The target is egg-white cystatin from a tetrapod, a member of a family known for inhibiting cysteine proteases. The site is a largely nonpolar surface of loops and strands, and facing it is a helical minibinder of 92 residues.

Target sequence: AGASGTTHRGNVQTWTPNSTTRPGFPIPMDTNDPKVRRAARFGVYRYNNSSNDLFLFKESRINKAMVQIVRGLKYMLNVEIGRTVCDKRGHSNLDSCDFQKKKKLKQMFRCYFEVWTIPWLQRVQVLVALCH

Starting binder sequence: FKFSKEEQREIVGMAKAYFALGQEAAKAGDEEKARENFEKLFMVFYFALTMVRKAGGRFPELEALEKEAEAYMKANGYAEIKKEVQEKMEAN

Folding the sequences together gives this model.
Amino acid sequence: AGASGTTHRGNVQTWTPNSTTRPGFPIPMDTNDPKVRRAARFGVYRYNNSSNDLFLFKESRINKAMVQIVRGLKYMLNVEIGRTVCDKRGHSNLDSCDFQKKKKLKQMFRCYFEVWTIPWLQRVQVLVALCH
Amino acid sequence: FKFSKEEQREIVGMAKAYFALGQEAAKAGDEEKARENFEKLFMVFYFALTMVRKAGGRFPELEALEKEAEAYMKANGYAEIKKEVQEKMEAN
Repeated sequence: AGASGTTHRGNVQTWTPNSTTRPGFPIPMDTNDPKVRRAARFGVYRYNNSSNDLFLFKESRINKAMVQIVRGLKYMLNVEIGRTVCDKRGHSNLDSCDFQKKKKLKQMFRCYFEVWTIPWLQRVQVLVALCH
Repeated sequence: FKFSKEEQREIVGMAKAYFALGQEAAKAGDEEKARENFEKLFMVFYFALTMVRKAGGRFPELEALEKEAEAYMKANGYAEIKKEVQEKMEAN
């Protein structure tokens, strides 16, 4: 097996040290947590920036959220996004953008976002944005 | 919000691993590696305990481990780590 760790007596048997130290185990997060919504919004910004749609999209539901402690925080998010009434070319705050109500204009995508943040350096990077 | 029993075991195991790796590095004189692991340890405490406490719950095993880790930090010259991690996490 690939494990090279030392088995220890007592409670230390719960882990195996390894020189190729695995990334921290992802921690589930409450999808209603403000940090989760903020991370999802960055994924939405990335989607909107690369989209040719006439309208802005906005997160409509966060279905699952995990955070991994790396050099910073990597959020792994399952997010539904929906087309809004706000024109992409307008100066719109997404928080004030209602979702489309007209059947012809409604559109929803299921997205997976990975958003890496380093809050103490004020850095954010969307590593993965896959919508379908 | 509440962690399942399986999730609790995984979180405690990860915290114990970071704690042990940090102590091992400190004994070896590798202060950079020791501090890195202790910072990750306190990030685990921050995320897991903050979410549980905000929901009105308890995570006794992790709380006990946090108290043990704090005592170690104070006794071994790492007393600032918890505050530094808290400040980093709350900077956003």

At the start, the binder's N-terminal loop and helix 1 lie along the target loop from Gly24 to Asp30. Helix 2 covers target strand residues Val67, Ile69 and Leu73, and helix 4 reaches target Trp120. Every complex here is modelled and every binding outcome is predicted from those models, not measured. Each variant is compared with the parent sequence, meaning the best design so far, and mutations are always in the binder.

Binder Val44, in helix 2, only grazes target Ile27 and Ile69. What's the binding outcome of Val44Met?

Prediction: A reduction. The variant cannot be placed on the target with confidence, so there are no new contacts to read. Perhaps the longer methionine lacks room here.

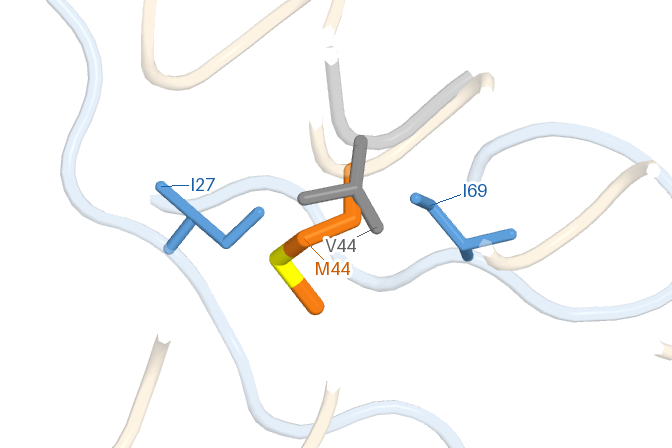
Val44Met beside target Ile27 and Ile69, with the old side chain gray, the new one orange and target residues blue. Dashes in these pictures mark polar contacts in a single prediction; the discussion ignores those that don't recur across predictions.

Binder Asn37, also in helix 2, has no lasting contact with the target. Is binding worse or better with Asn37Ile + Val44Ile?

Prediction: Worse. Again no reliable complex emerges. Both failed variants enlarge Val44, which suggests crowding, although Asn37Ile may share the blame here.

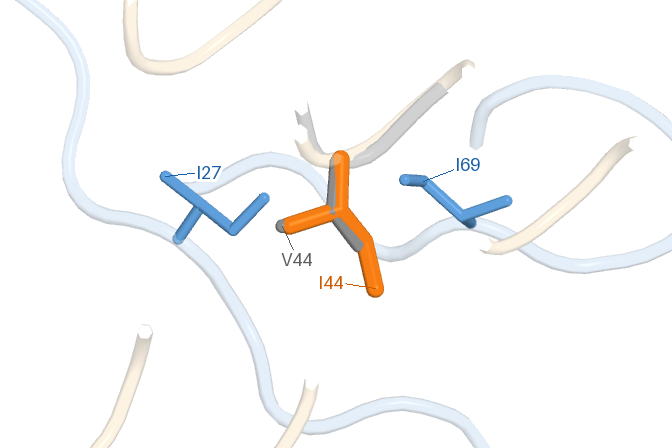
Val44Ile near target Ile27 and Ile69, with the variant laid onto the parent's pose.

The binder's last residue, Asn92, brushes target Lys35, Arg38 and Pro119. Is binding lost with Asn92Thr?

Prediction: No, it's about the same. Thr92 makes a backbone hydrogen bond to target Gln122, probably worth little at an exposed chain end. The parent sequence stays.

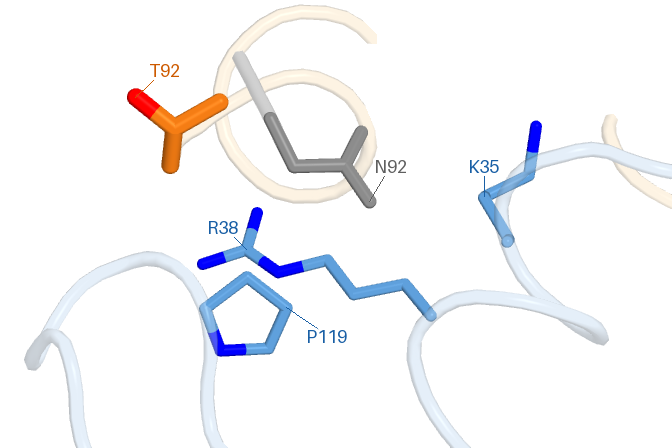
Asn92Thr with target Lys35, Arg38 and Pro119.

Consider Phe47Leu, in helix 2, where the binder's ring rests on target Met29, Val67 and Leu73. Does it raise, lower, or preserve binding?

Prediction: Raises it greatly. Leu47 keeps target Met29 and Val67 and trades Leu73 for Ile27 and Ile69. Binder Ala91 also gains target Pro119, while binder Met89 leaves Trp120. A smaller, branched side chain seems to nest better among these aliphatic groups than a rigid ring. This variant becomes the parent sequence.

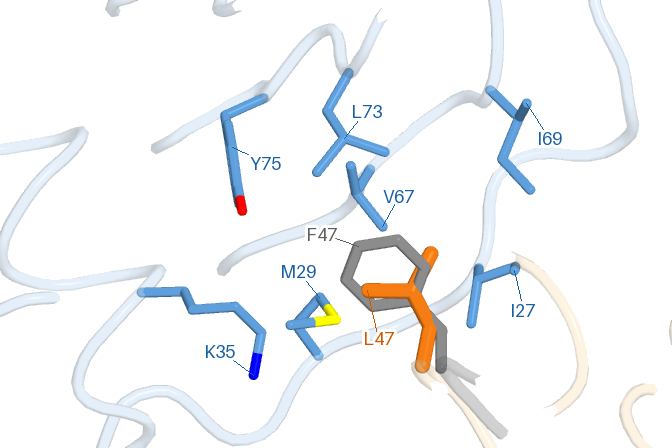
Phe47Leu among target Ile27, Met29, Val67, Ile69 and Leu73.

Binder Phe1 lies across target Pro28, Met29 and Asp30, and binder Met89, in helix 4, touches target Leu73. What's the binding outcome of Phe1Leu + Met89Tyr?

Prediction: A reduction. Leu1 holds only target Pro28. Tyr89 keeps target Leu73 and adds packing and a backbone hydrogen bond with Lys35, but binder Met43 and Ala91 lose target Trp120 and Pro119, respectively. Either mutation could be responsible.

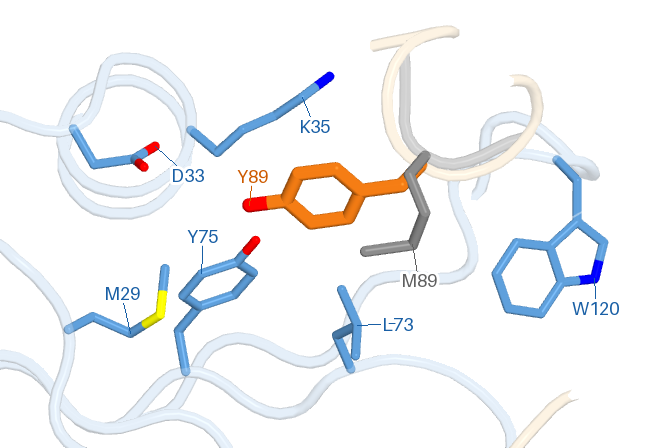
Met89Tyr with target Lys35, Leu73, Tyr75 and Trp120.

Binder Glu7, in helix 1, leans on target Pro28, and binder Met89 still meets target Leu73. Is binding worse or better with Glu7Asp + Met89Leu?

Prediction: Better. Both new residues keep the same partners, and binder Leu47 even loses target Met29, so the contacts don't explain the gain. Shorter, less flexible side chains may cost less to hold in place. Both mutations enter the parent sequence.

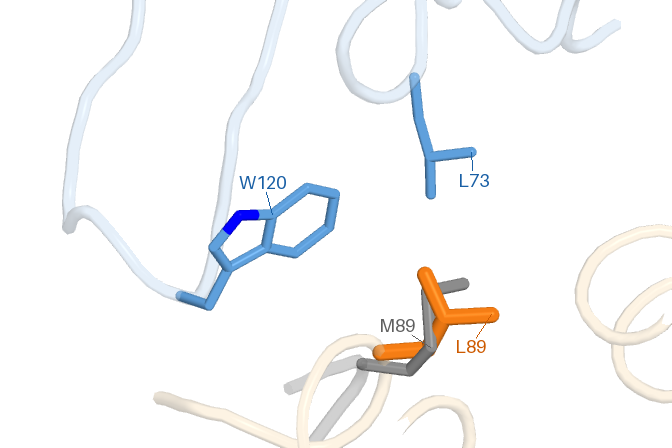
Met89Leu beside target Leu73 and Trp120.

Binder Phe3, in the N-terminal loop, covers target Ile27 and Pro28. Is binding lost with Phe3Ala?

Prediction: Yes, it declines steeply. Ala3 scarcely reaches target Pro28, and binder Phe1 lets go of target Met29 and Asp30. New contacts from binder Leu47 to target Met29 and Val67 don't compensate. Bulk at position 3 probably helps seat the binder's whole N-terminus.

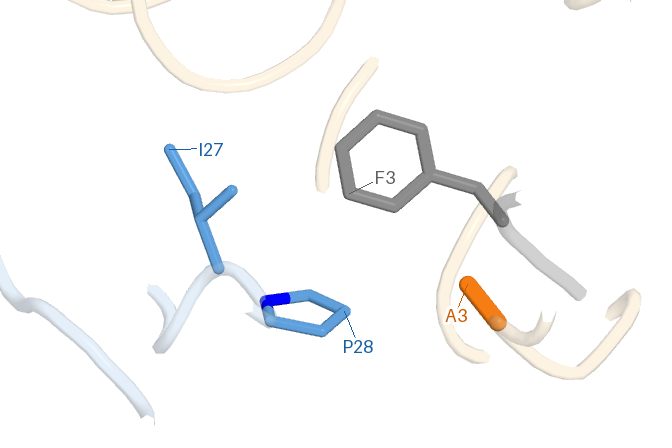
Phe3Ala beside target Ile27 and Pro28.

Consider Tyr18Ala + Leu21Phe, at two helix 1 positions that both touch target Pro17 in the parent sequence. Does the pair raise, lower, or preserve binding?

Prediction: Roughly preserves it. Neither new residue holds a steady contact, but the binder shifts, bringing its Val44 onto target Ile27 and its Ala91 onto target Trp120. These gains may offset the losses. Neither mutation is kept.

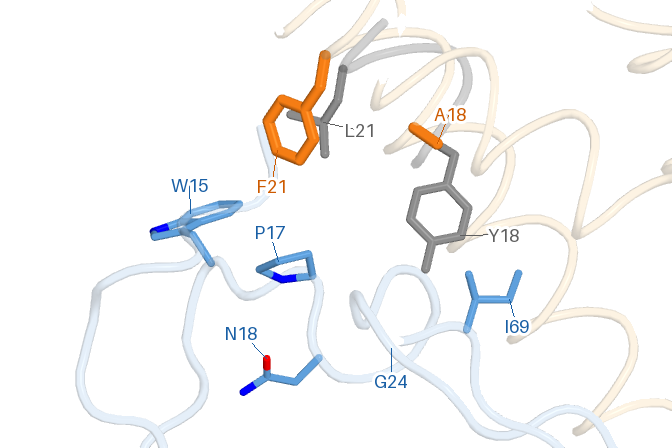
Tyr18Ala + Leu21Phe near target Trp15, Pro17 and Gly24.

Binder Phe1 still spans target Pro28, Met29 and Asp30. What's the binding outcome of Phe1Asp?

Prediction: A large reduction. Asp1 finds no stable partner, and binder Asp7 slips off target Pro28. This single mutation shows that position 1 matters in its own right. A small carboxylate likely cannot replace the ring's broad nonpolar face, and target Asp30 may repel it.

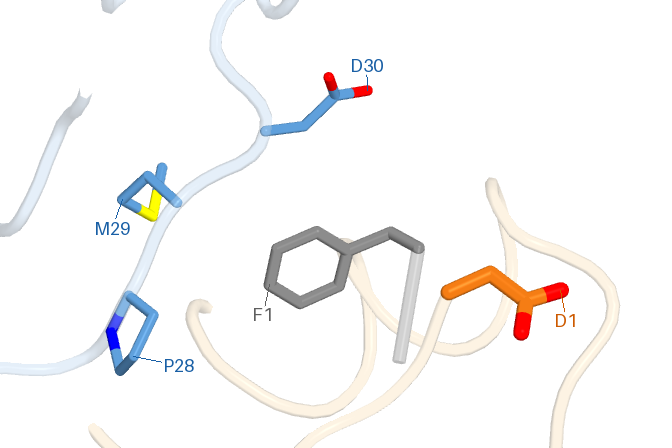
Phe1Asp with target Pro28, Met29 and Asp30.

In helix 2, binder Glu36 makes no consistent contact, while Leu47 now sits against target Ile27 and Ile69. Is binding worse or better with Glu36Ile + Leu47Gly?

Prediction: Far worse. No trustworthy arrangement of the pair is found. Glycine removes a central hydrophobic side chain and tends to destabilize helices, making it the likelier cause, though Glu36Ile is not tested alone.

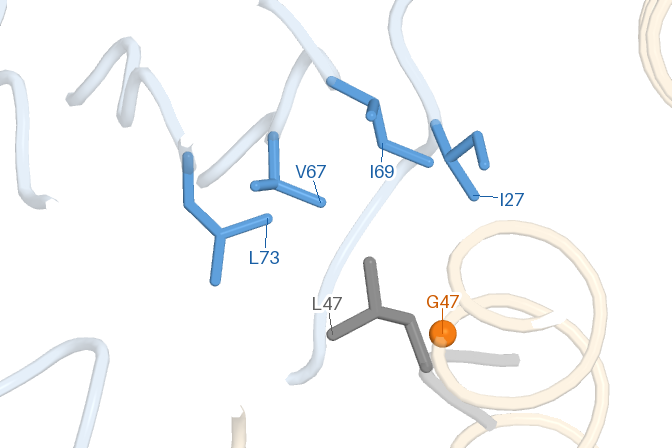
Leu47Gly facing target Ile27, Val67, Ile69 and Leu73.

Binder Phe3 rests on target Ile27 and Pro28, and binder Ala17, in helix 1, on target Trp15 and Pro17. Is binding lost with Phe3Ile + Ala17Tyr?

Prediction: No, it's about preserved. Ile3 has no firm contact, but Tyr17 meets target Pro17 and Pro23, and in a shifted pose binder Tyr18 hydrogen-bonds to the backbone of target Gly24. Helix 1 may be making up for the lost ring, or isoleucine may support the binder's loop better than alanine. The parent sequence stays.

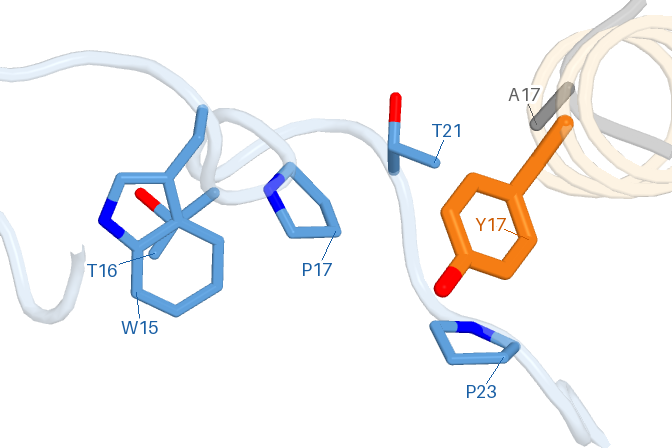
Ala17Tyr near target Trp15, Pro17 and Pro23.

Consider Phe1Asn + Leu89Phe, replacing the binder's ring on target Pro28 through Asp30 and its leucine on target Leu73. Does this raise, lower, or preserve binding?

Prediction: Lowers it sharply. The modelled complex is too uncertain to interpret. The result resembles Phe1Asp, suggesting that the missing ring matters even without added charge, but a bulkier position 89 may also hurt.

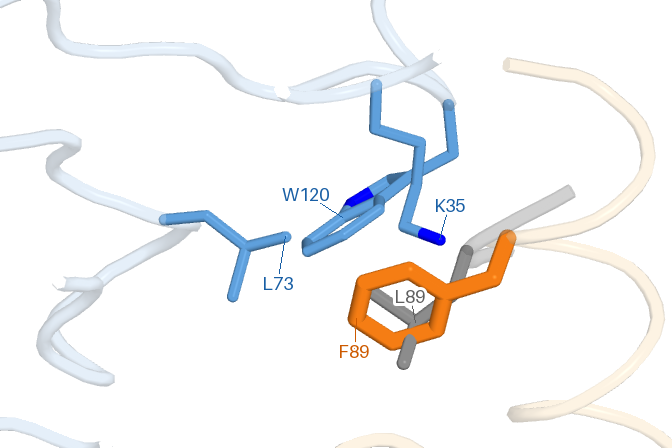
Leu89Phe near target Lys35, Leu73 and Trp120, with the variant laid onto the parent's pose.

Binder Lys33, in helix 2, touches target Ser19, and binder Lys88, in helix 4, lies against target Trp120. What's the binding outcome of Lys33Gln + Lys88Tyr?

Prediction: A large reduction. Gln33 loses hold of the target, Tyr88 stays on target Trp120, and binder Ala91 leaves target Pro119. These modest changes don't fully explain the drop. Lysine's flexible, positively charged side chain may suit the tryptophan ring better, but neither mutation is isolated.

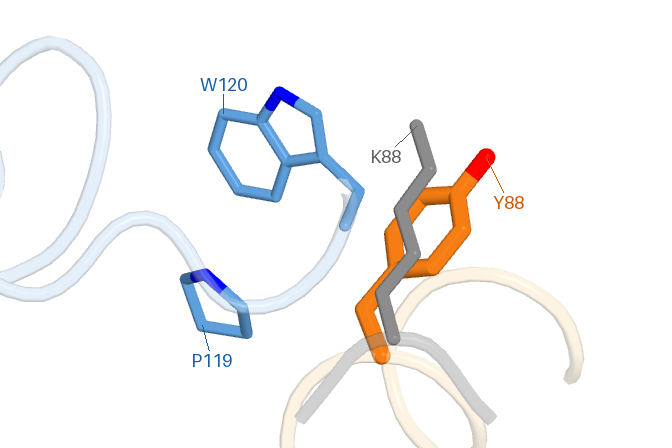
Lys88Tyr beside target Pro119 and Trp120.

Binder Glu10, in helix 1, contacts target Phe25, and binder Met51, in helix 2, contacts target Met29 and Asp30. Is binding worse or better with Glu10Asn + Met51Gln?

Prediction: Better. Asn10 keeps target Phe25. Gln51 still touches target Met29 and now hydrogen-bonds to the backbone of Pro28 and Asp30. Binder Ile11 also gains target Ile27, and binder Ala91 gains target Trp120. An amide can satisfy a loop's exposed backbone groups as methionine cannot, a plausible reason for the gain, though Asn10 may contribute. Both mutations join the parent sequence.

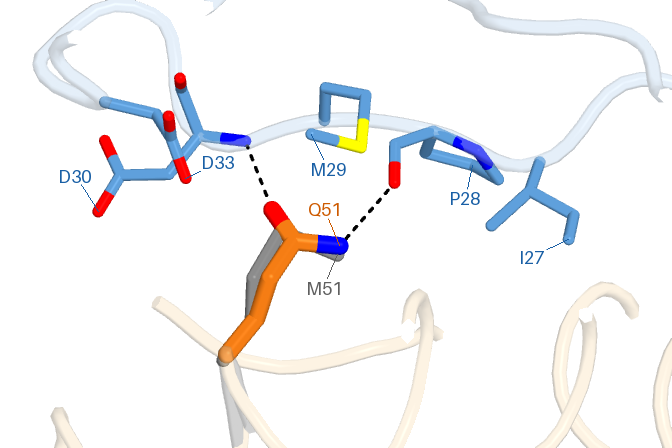
Met51Gln along target Pro28, Met29 and Asp30.

Binder Leu89 remains against target Leu73. Is binding lost with Leu89Gln?

Prediction: Yes, it declines. Gln89 makes a backbone hydrogen bond to target Lys35 but gives up Leu73, and binder Met43 and Ala91 both lose target Trp120. Here a polar bond seems a poor trade for nonpolar packing.

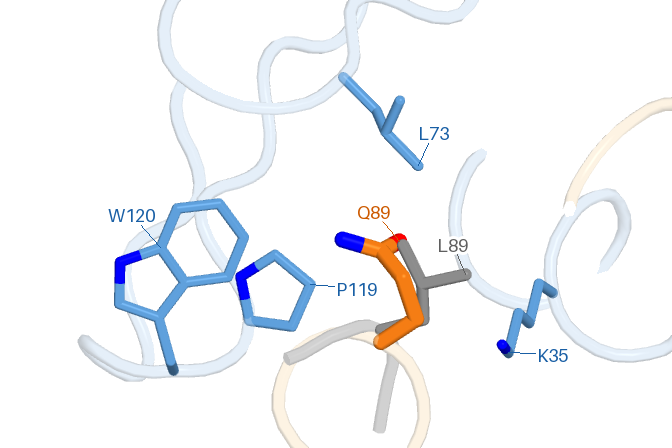
Leu89Gln with target Lys35, Leu73, Pro119 and Trp120.

Consider Asp7Val + Asn92Trp, where binder Asp7 rests on target Pro28 and binder Asn92 only skims target Arg38 and Pro119. Does the pair raise, lower, or preserve binding?

Prediction: Preserves it, more or less. Val7 touches target Phe25 and Pro28. Trp92 spreads over target Lys35, Arg38, Ala39, Phe42, Tyr75, Thr117, Pro119 and Val124, with a backbone hydrogen bond to Arg38. The contacts don't explain why this brings no benefit; pinning down a mobile chain end may carry a cost, or Val7 may cancel a gain. Neither mutation is kept.

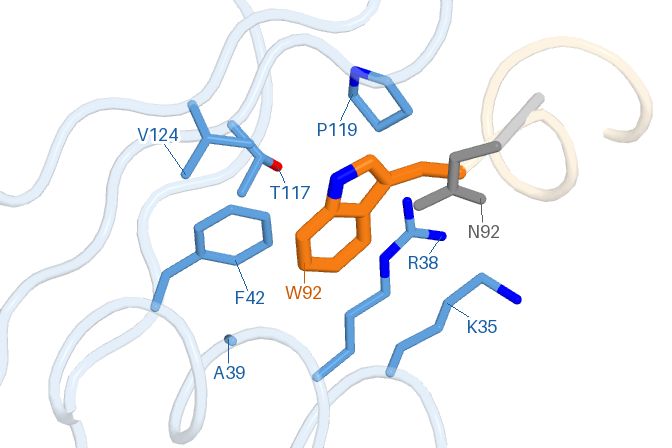
Asn92Trp among target Lys35, Arg38, Phe42, Pro119 and Val124.

Binder Met43, in helix 2, bridges target Ile69 and Trp120, and binder Ala91, in the C-terminal loop, meets target Pro119 and Trp120. What's the binding outcome of Met43Tyr + Ala91Gln?

Prediction: A reduction. Tyr43 keeps both partners, Gln91 retains only target Pro119, and the binder moves on the target. One or both larger side chains may crowd the space around target Trp120.

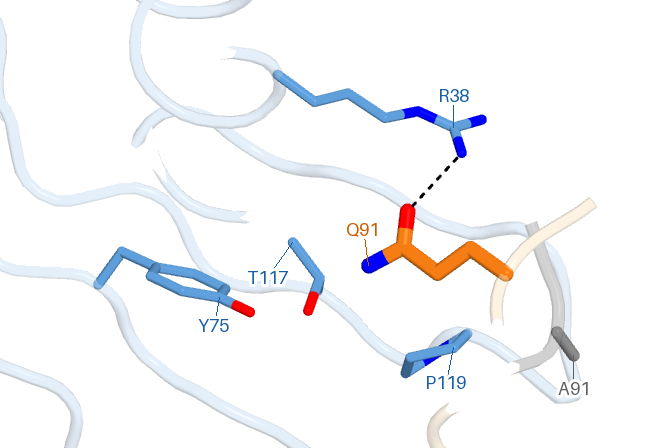
Ala91Gln near target Arg38, Tyr75, Thr117 and Pro119, with the parent binder laid onto the new pose.

The best design overall carries Glu7Asp + Glu10Asn + Phe47Leu + Met51Gln + Met89Leu. It is predicted to bind far better than the starting binder, and its interface is modelled with confidence.

Final binder sequence: FKFSKEDQRNIVGMAKAYFALGQEAAKAGDEEKARENFEKLFMVFYLALTQVRKAGGRFPELEALEKEAEAYMKANGYAEIKKEVQEKLEAN

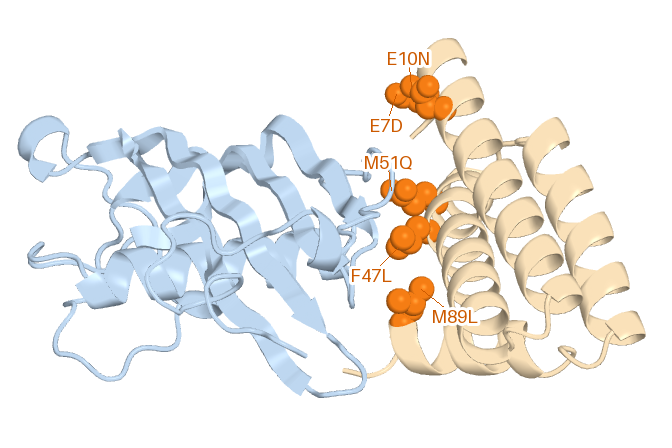
The whole final complex, with the target pale blue, the binder pale orange and side chains that differ from the start as orange spheres.

So what does this target want from a binder? Along the target loop from Ile27 to Asp30, the predictions favor phenylalanine at binder positions 1 and 3, and a glutamine at 51 that can bond to the backbone. Binder Asp7, Asn10, Ile11 and Met14 line the target from Gly24 to Pro28. Over target Ile69 and Leu73, the predictions favor medium aliphatic side chains, with leucine at binder positions 47 and 89, while binder Met43, Lys88 and Ala91 gather around target Trp120. Of the retained mutations, only Phe47Leu earns its credit alone, since the others arrive in pairs.

The predictions disfavor small or polar residues at binder position 1, alanine at 3, glutamine at 89 and a larger side chain at 44. Paired mutations also cast suspicion on glycine at 47 and on added bulk at 43, 88, 89 and 91. Extra contacts at the rim, at positions 17 and 92, bring no clear predicted gain, so the priority is a close fit on the target's central loop and strands.